# Minibinder mutants against D,D-heptose 1,7-bisphosphate phosphatase

The target was D,D-heptose 1,7-bisphosphate phosphatase from Methanococcales.

Target sequence: MSKTVFLDRDGVINKKLENDYVKSISEFEILEGVKIALQKLKELGYLLVVITNQQGIGKGIMSEKDLLKVHEHMLKELPEIDDIFYCPHLNGTCNCRKPENKMLYDAKEKLDIDFNKSWMIGDSKSDILCGKSVGCKTIMICDNLKQHFGDFMGKNLVECVEIIEKNR

Starting binder sequence: MSDLSASELRRIIAELRRILRAYYRAKGYGGPSDDEGVYRINRRSIAPAIILLSLIEEARKALAARQ

Folding the sequences together gives this model.
Amino acid sequence: MSKTVFLDRDGVINKKLENDYVKSISEFEILEGVKIALQKLKELGYLLVVITNQQGIGKGIMSEKDLLKVHEHMLKELPEIDDIFYCPHLNGTCNCRKPENKMLYDAKEKLDIDFNKSWMIGDSKSDILCGKSVGCKTIMICDNLKQHFGDFMGKNLVECVEIIEKNR
Amino acid sequence: MSDLSASELRRIIAELRRILRAYYRAKGYGGPSDDEGVYRINRRSIAPAIILLSLIEEARKALAARQ
């Protein structure tokens, strides 16, 4: 069974757009230190799996082709990413949008993942609840001014890697 | 596509969507093909999925031009 780091996309890998969705490559900005952080996680033997809610598709403000072009660019820039699971639905119309854990269970089935050796990193409560519900260790990316909900807190993905190194 | 009827275009769209669903299922990929449920994509599946989605989009544009 494989150990995995589950990663939210927006706010973890790329800069989050407030009250909007990343709809094109020009709107997709990889955050500083992410590539090095992902390389270190691969060196530690983790699968890297992106788990992302993409409600912009369900709202009709972007197409799935738009999302896949962004993800194709992300995979070219960050080849360390092993897989991407996404939920394109409107909130309240599916059973797979985080904090629901269906994407994690589907990843477990497809990739033979051991949740007890795995981590969930996200910047929102829904990410943390999702990871906790399957028994992953959780790290919330947040600033020091917010109450975090994870087992740990980091300011960015680089700090999350340091936490994983100390607590694996 | 200018020489295809609306009914032919609807059939082409349906078949392309069927192919996309089959492609996603055959390799354990997910996709927009049908449904509710989780969508999965990776380095191996993403380029063919984009091609199929682009063909569907072009057929839909042609259908819309016929009203």

All structures and outcomes here were predicted by computation, and none was tested experimentally.

## The binder's strand and the loop before it

With R to M at position 40 and E to Y at position 57 in place, predicted binding fell sharply. In the starting binder, strand residue R40 formed a salt bridge with target D83, and E57 in the second helix formed one with target K65. Neither replacement could supply those charges. The mutant could not be placed reliably on the target, and the starting design remained the current lead.

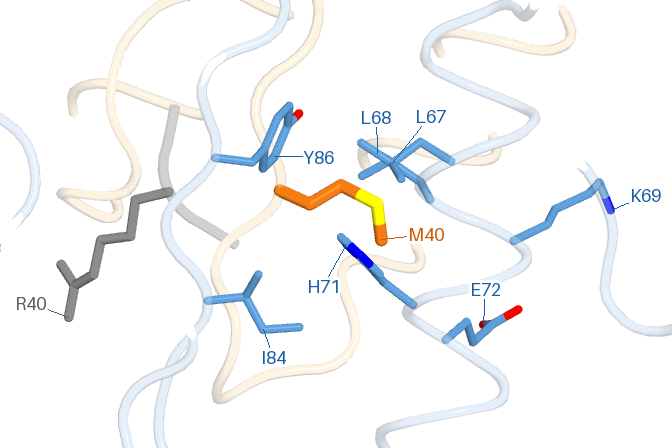
R to M at position 40, overlaid on the earlier pose near target L68, H71, I84 and Y86, with the old side chain gray, the new one orange and target residues blue. In every panel, a dashed line is a polar contact in that particular model; the text follows the consensus of the predictions, so the two can differ.

Against the current lead, A to P at position 26 with I to V at position 41 likely won on binding. Binder loop residue A26 had made no lasting contact, whereas proline rested against target D106. The smaller valine kept the isoleucine's packing on target L68 and I84 and its backbone hydrogen bond to I84. The binder's loop also gained backbone hydrogen bonds to target K102 and N95, perhaps because proline restricted its shape. Both mutations were carried forward, their separate contributions unknown.

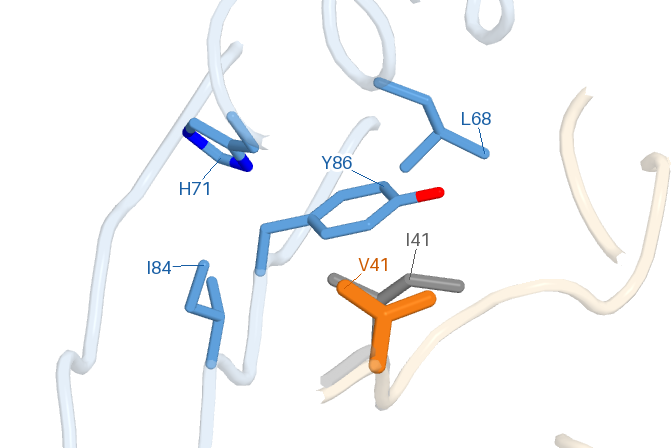
I to V at position 41, with target L68, H71, I84 and Y86.

Next, Y to L at position 29 and Y to A at position 39 were examined. Predicted binding was diminished. Binder Y29 had hydrogen-bonded to target H89, while leucine lay against N95 and K102 instead. Binder Y39 had covered target F85, C96 and M103 and hydrogen-bonded to D106. Alanine kept only the backbone bond to target Y86, suggesting that strand pairing could not make up for the missing rings.

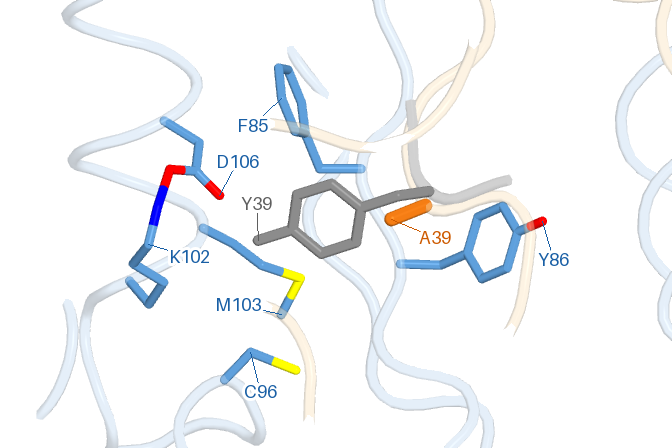
Y to A at position 39, with target F85, Y86, C96, M103 and D106.

With R to Y at position 40 and L to R at position 53 in place, modelled binding dropped steeply, and no dependable pose emerged. Tyrosine could not replace the salt bridge to target D83. Binder L53 had packed against target E64, K65 and L68, so arginine may also have brought an unwelcome charge beside the lysine and leucine.

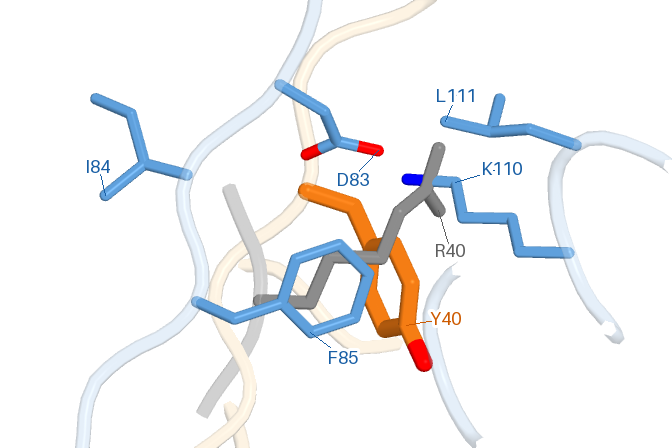
R to Y at position 40, with target D83, F85 and K110.

Against the current lead, Y to Q at position 39 with S to L at position 54 likely lost heavily on binding. Glutamine removed the ring that had lain on target F85, C96 and M103, while leucine added bulk where the binder's serine had only grazed target K65. Either could have mattered, but the pose was too uncertain to tell.

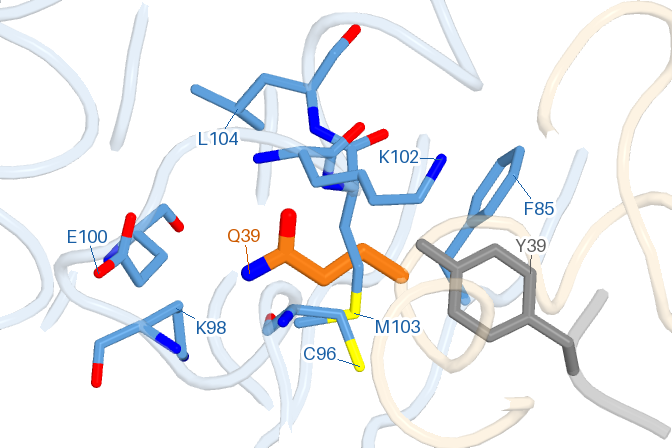
Y to Q at position 39, overlaid on the earlier pose near target F85, C96 and M103.

The following mutant combined V to S at position 38 with V to I at position 41, and it was predicted to bind less well. Binder residue 38 exchanged contacts with target L68 and Y86 for C96, M103 and a hydrogen bond to D106. The restored isoleucine kept its backbone bond to target I84 but did not pack against it. The binder's K27 also lost its bond to target K102, so the new contacts apparently did not repay the rearrangement.

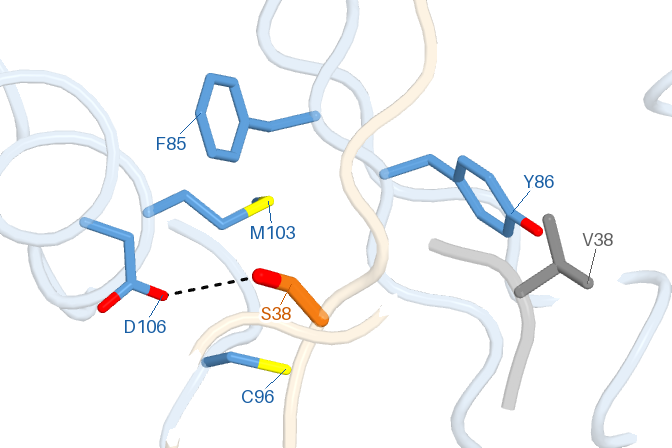
V to S at position 38, with the old binder overlaid on the new pose near target C96, M103 and D106.

## The second helix, with strand and loop positions

With R to N at position 40 and E to P at position 57 in place, predicted binding fell a long way, leaving no credible pose. The charges that had paired with target D83 and K65 were both gone. Proline, which lacks a backbone NH, may also have distorted the binder's helix.

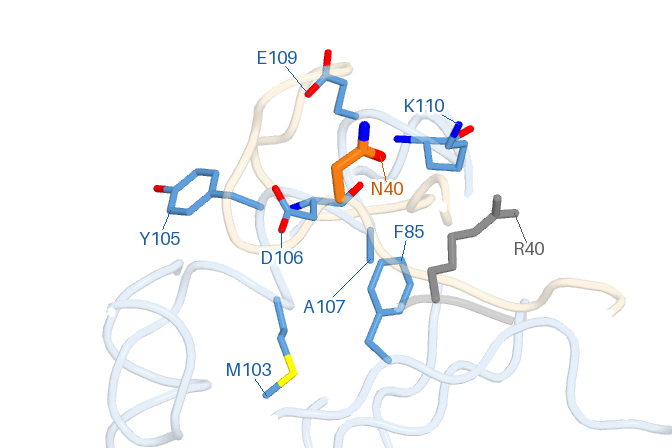
R to N at position 40, overlaid on the earlier pose near target F85, D106 and K110.

Against the current lead, G to D at position 31 with I to M at position 46 likely lost by a wide margin. Binder G31 had only brushed target H89 and C94, while I46 sat on a largely hydrophobic helical patch formed by target L68, H71, E72 and L75. Aspartate may have constrained the loop, or flexible methionine may have fitted the patch poorly. No reliable pose was available to decide.

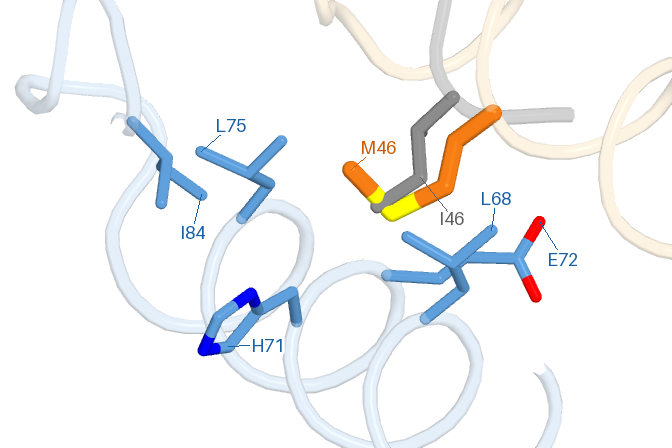
I to M at position 46, with target L68, H71, E72 and L75.

Here G to N at position 28 and E to K at position 57 were examined. Computed binding was reduced. Binder residue 28 stayed at the fringe of the interface, but the charge reversal at 57 removed the salt bridge to target K65 and left no stable contact. Binder R40 also switched from target D83 to D106, and loop bonds to target N95 and K102 disappeared, so the cost may have been spread widely.

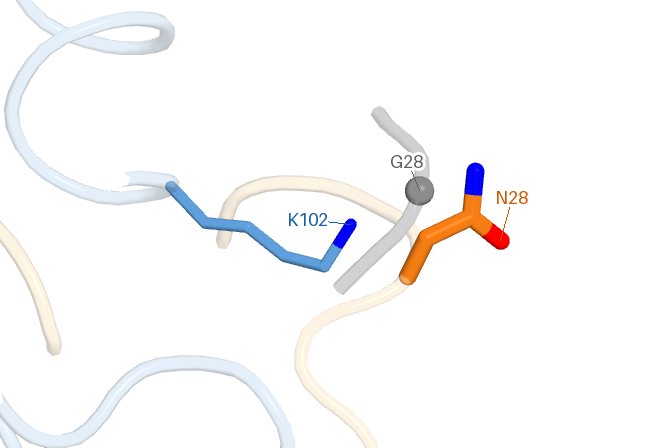
G to N at position 28, with target K102.

## Loop positions 36 and 38 and the hydrophobic patch

With E to P at position 36 and V to P at position 38 in place, predicted binding rose. Binder E36 had lain against target E64, an acid beside an acid. Proline removed that charge and packed on target I57, E64 and P88. Binder residue 38 left target L68 and Y86 for C96, and R17 in the binder's first helix gained a salt bridge with target E64. Charge relief and a stiffer loop were both plausible explanations. The pair was carried forward into the current lead.

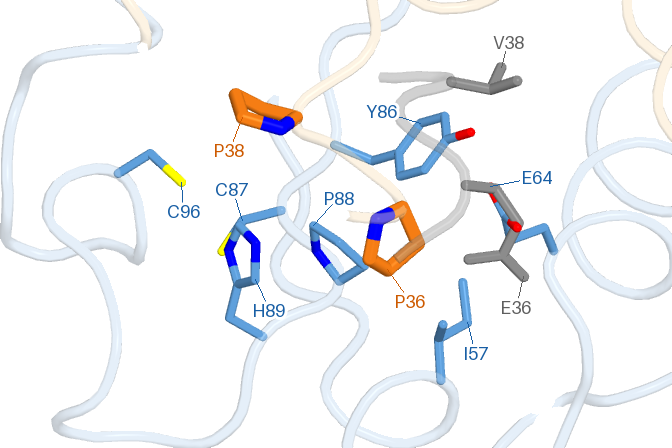
E to P at position 36 and V to P at position 38, with the old binder overlaid on the new pose near target I57, E64, P88 and C96.

Against the current lead, I to V at position 46 with A to R at position 49 likely lost badly on binding. The shorter valine no longer reached target H71. Binder A49 had scarcely met target L68; arginine packed on it and paired with target E64, but binder R17 lost its own bridge to that residue. The new salt bridge thus seemed to be an exchange rather than an addition.

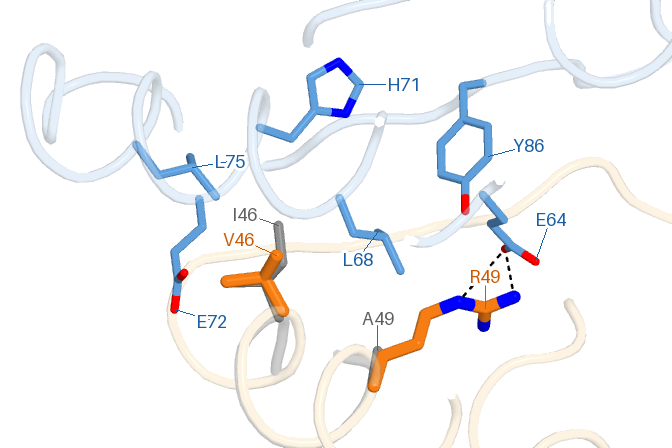
I to V at position 46 and A to R at position 49, with target E64, L68, H71 and L75.

Next came N to D at position 42 with I to M at position 46. Predicted binding was greatly weakened. Binder N42 had hydrogen-bonded to target D83, whereas aspartate, probably repelled by that acid, paired with target K110. Methionine kept part of the helical patch but missed target L75. Binder loop contacts with target H89 were lost too.

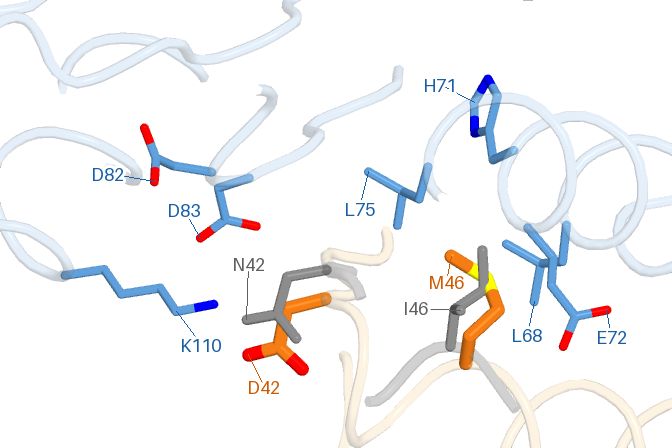
N to D at position 42 and I to M at position 46, with target L75, D83 and K110.

With P to K at position 38 and V to M at position 41 in place, modelled binding fell sharply, and the mutant found no convincing pose. Binder P38 had rested on target C96, and V41 on I84. Long, flexible replacements may have loosened the loop and its neighbouring strand, where β-branched valine is a natural fit.

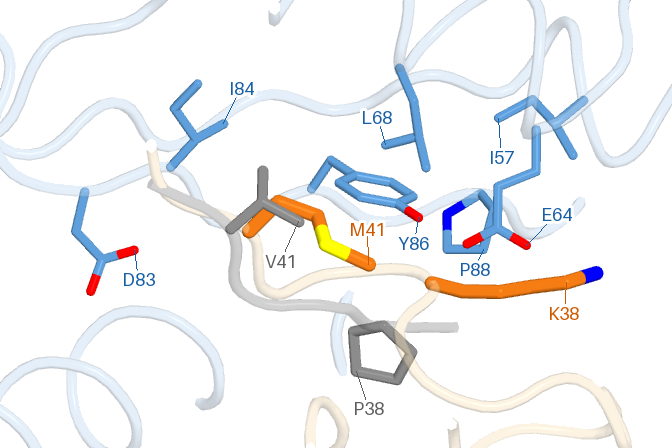
P to K at position 38 and V to M at position 41, with target I84, Y86 and P88.

## The strand beside target D83

Against the current lead, Y to K at position 29 with R to M at position 40 likely lost substantially. Binder Y29 had by now settled against target C96 and K102, but lysine made no lasting contact. Methionine still packed on target F85 and K110 while losing D83. Removing the like charge near K110 apparently did not offset these losses.

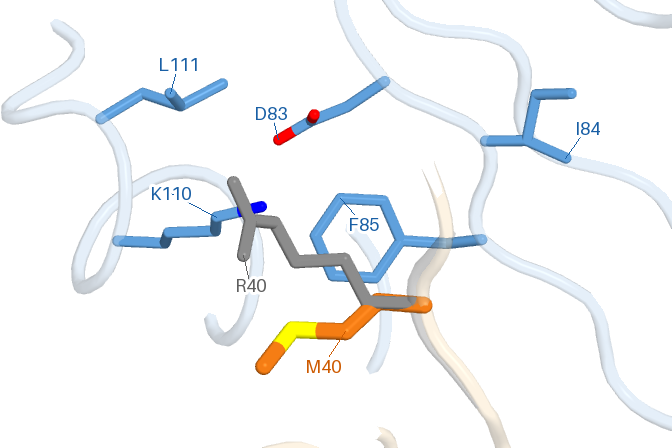
R to M at position 40, with target D83, F85 and K110.

Here R to Q at position 17 and R to Y at position 40 were examined. Predicted binding was much diminished. Glutamine gave up the bridge to target E64, and tyrosine kept target F85 and K110 but not D83. Binder N42 also lost its hydrogen bond to D83. The result suggested that packing at position 40 was no substitute for charge pairing, although the loss at 17 could have contributed.

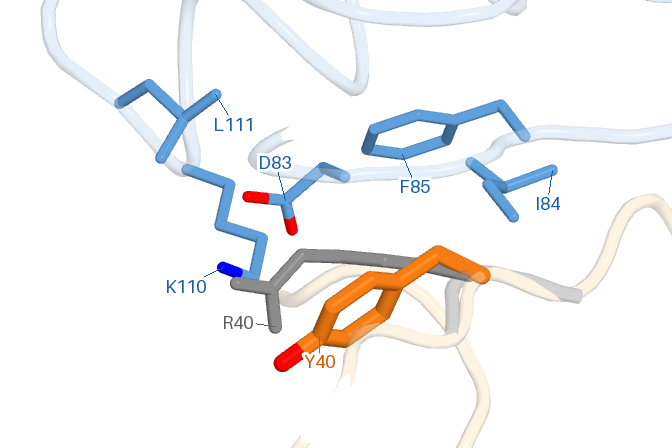
R to Y at position 40, with target D83, F85 and K110.

## The loop and the helical face

With P to T at position 36 and P to E at position 48 in place, computed binding dropped markedly. Threonine only skimmed target E64, abandoning the proline's packing on I57 and P88, and binder R17 lost its salt bridge. Binder residue 48 had no stable target contact in either form. The visible losses pointed toward position 36, though an effect of 48 on the binder's helix remained possible.

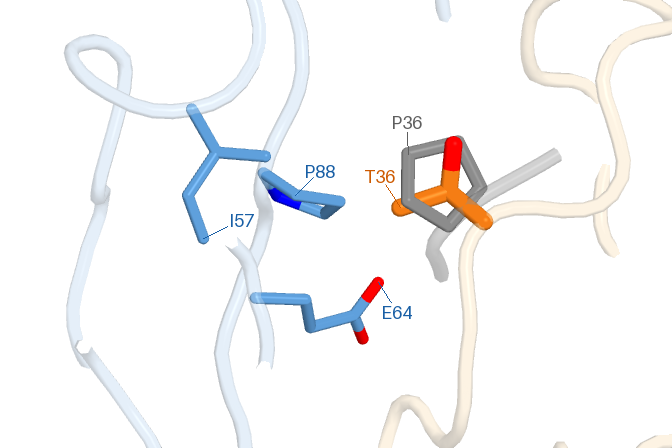
P to T at position 36, with target I57, E64 and P88.

Against the current lead, P to M at position 38 with I to E at position 46 likely fared far worse on binding. Methionine removed the rigid ring beside target C96, and glutamate introduced a charge where isoleucine had faced target L68, L75 and the acidic E72. Burying that charge would probably be costly, but no trustworthy pose was obtained.

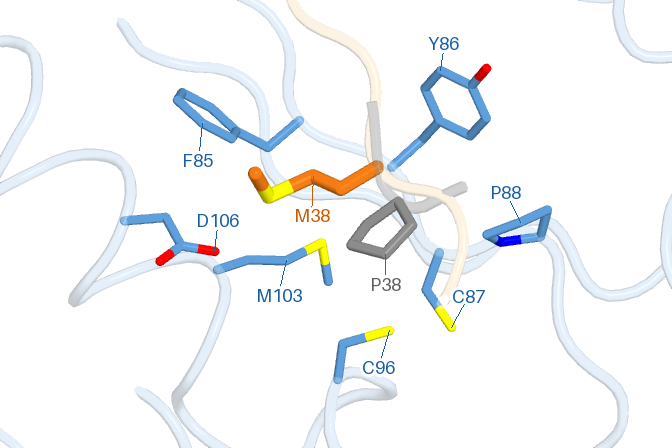
P to M at position 38, with target F85, Y86, C96 and M103.

Another mutant paired P to Y at position 38 with Y to L at position 39. Its predicted binding was far lower. The new tyrosine reached beyond target C96 to F85, Y86 and M103 and hydrogen-bonded to D106. Leucine touched target L68 and Y86, but lacked the backbone bond that binder Y39 had made to Y86. Binder P26 also lost target F85, and P36 lost target I57. Disturbed strand pairing and loop packing may have outweighed the added contacts.

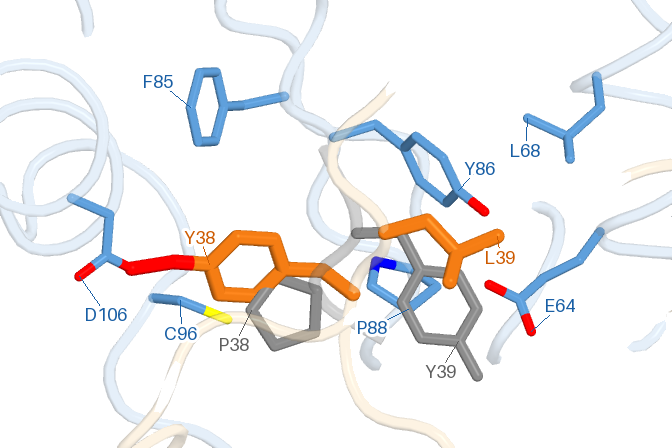
P to Y at position 38 and Y to L at position 39, with target L68, F85, Y86, C96 and D106.

With I to A at position 46 and E to N at position 57 in place, predicted binding fell steeply, and the binder could not be positioned with confidence. Alanine was probably too small to cover target L68, H71 and L75, while asparagine lacked the charge to pair with target K65.

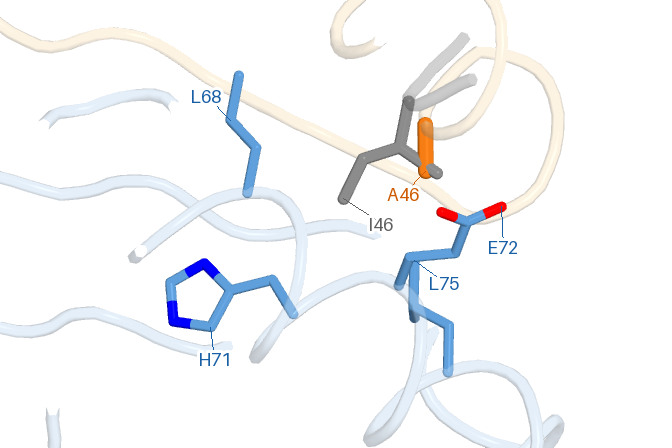
I to A at position 46, with target L68, H71, E72 and L75.

## The whole interface

The best design carried A to P at position 26, E to P at position 36, V to P at position 38 and I to V at position 41. It was predicted to bind far better than the starting design, with a confidently modelled interface.

Final binder sequence: MSDLSASELRRIIAELRRILRAYYRPKGYGGPSDDPGPYRVNRRSIAPAIILLSLIEEARKALAARQ

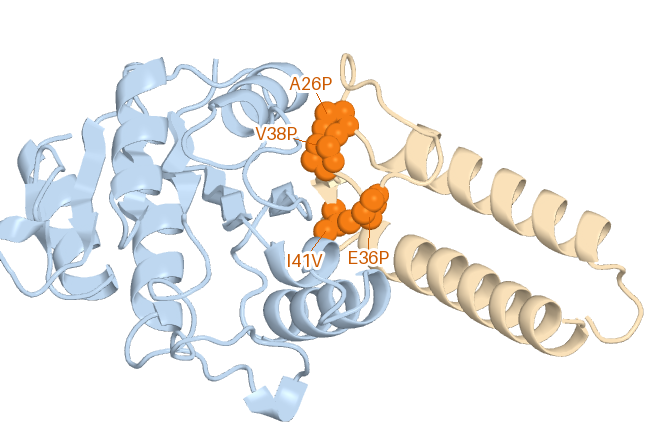
The final complex, with the target pale blue, the binder pale orange and side chains differing from the start as orange spheres.

Because mutations always came in pairs, preferences at single positions remained inferences. The predictions favored a short binder strand paired with target I84 and Y86, with tyrosine at 39 and compact valine at 41. Beside it, they favored arginine at 40 and neutral asparagine at 42, both facing target D83. In the preceding loop they favored prolines at 26, 36 and 38, and tyrosine at 29 against target C96 and K102.

On the binder's second helix, the predictions favored isoleucine at 46 over target L68, H71, E72 and L75, with leucine at 53. Binder I50 packed between them, though it was never varied. Complementary charges flanked this surface, with binder E57 meeting target K65 and binder R17 meeting target E64.

The predictions argued against removing the charge at 40 or 57, placing acids at 36 or 42, shrinking, lengthening or charging residue 46, and putting large side chains at 38. New contacts were generally not favored when they came at the expense of the strand pairing, the hydrophobic patch or an existing salt bridge.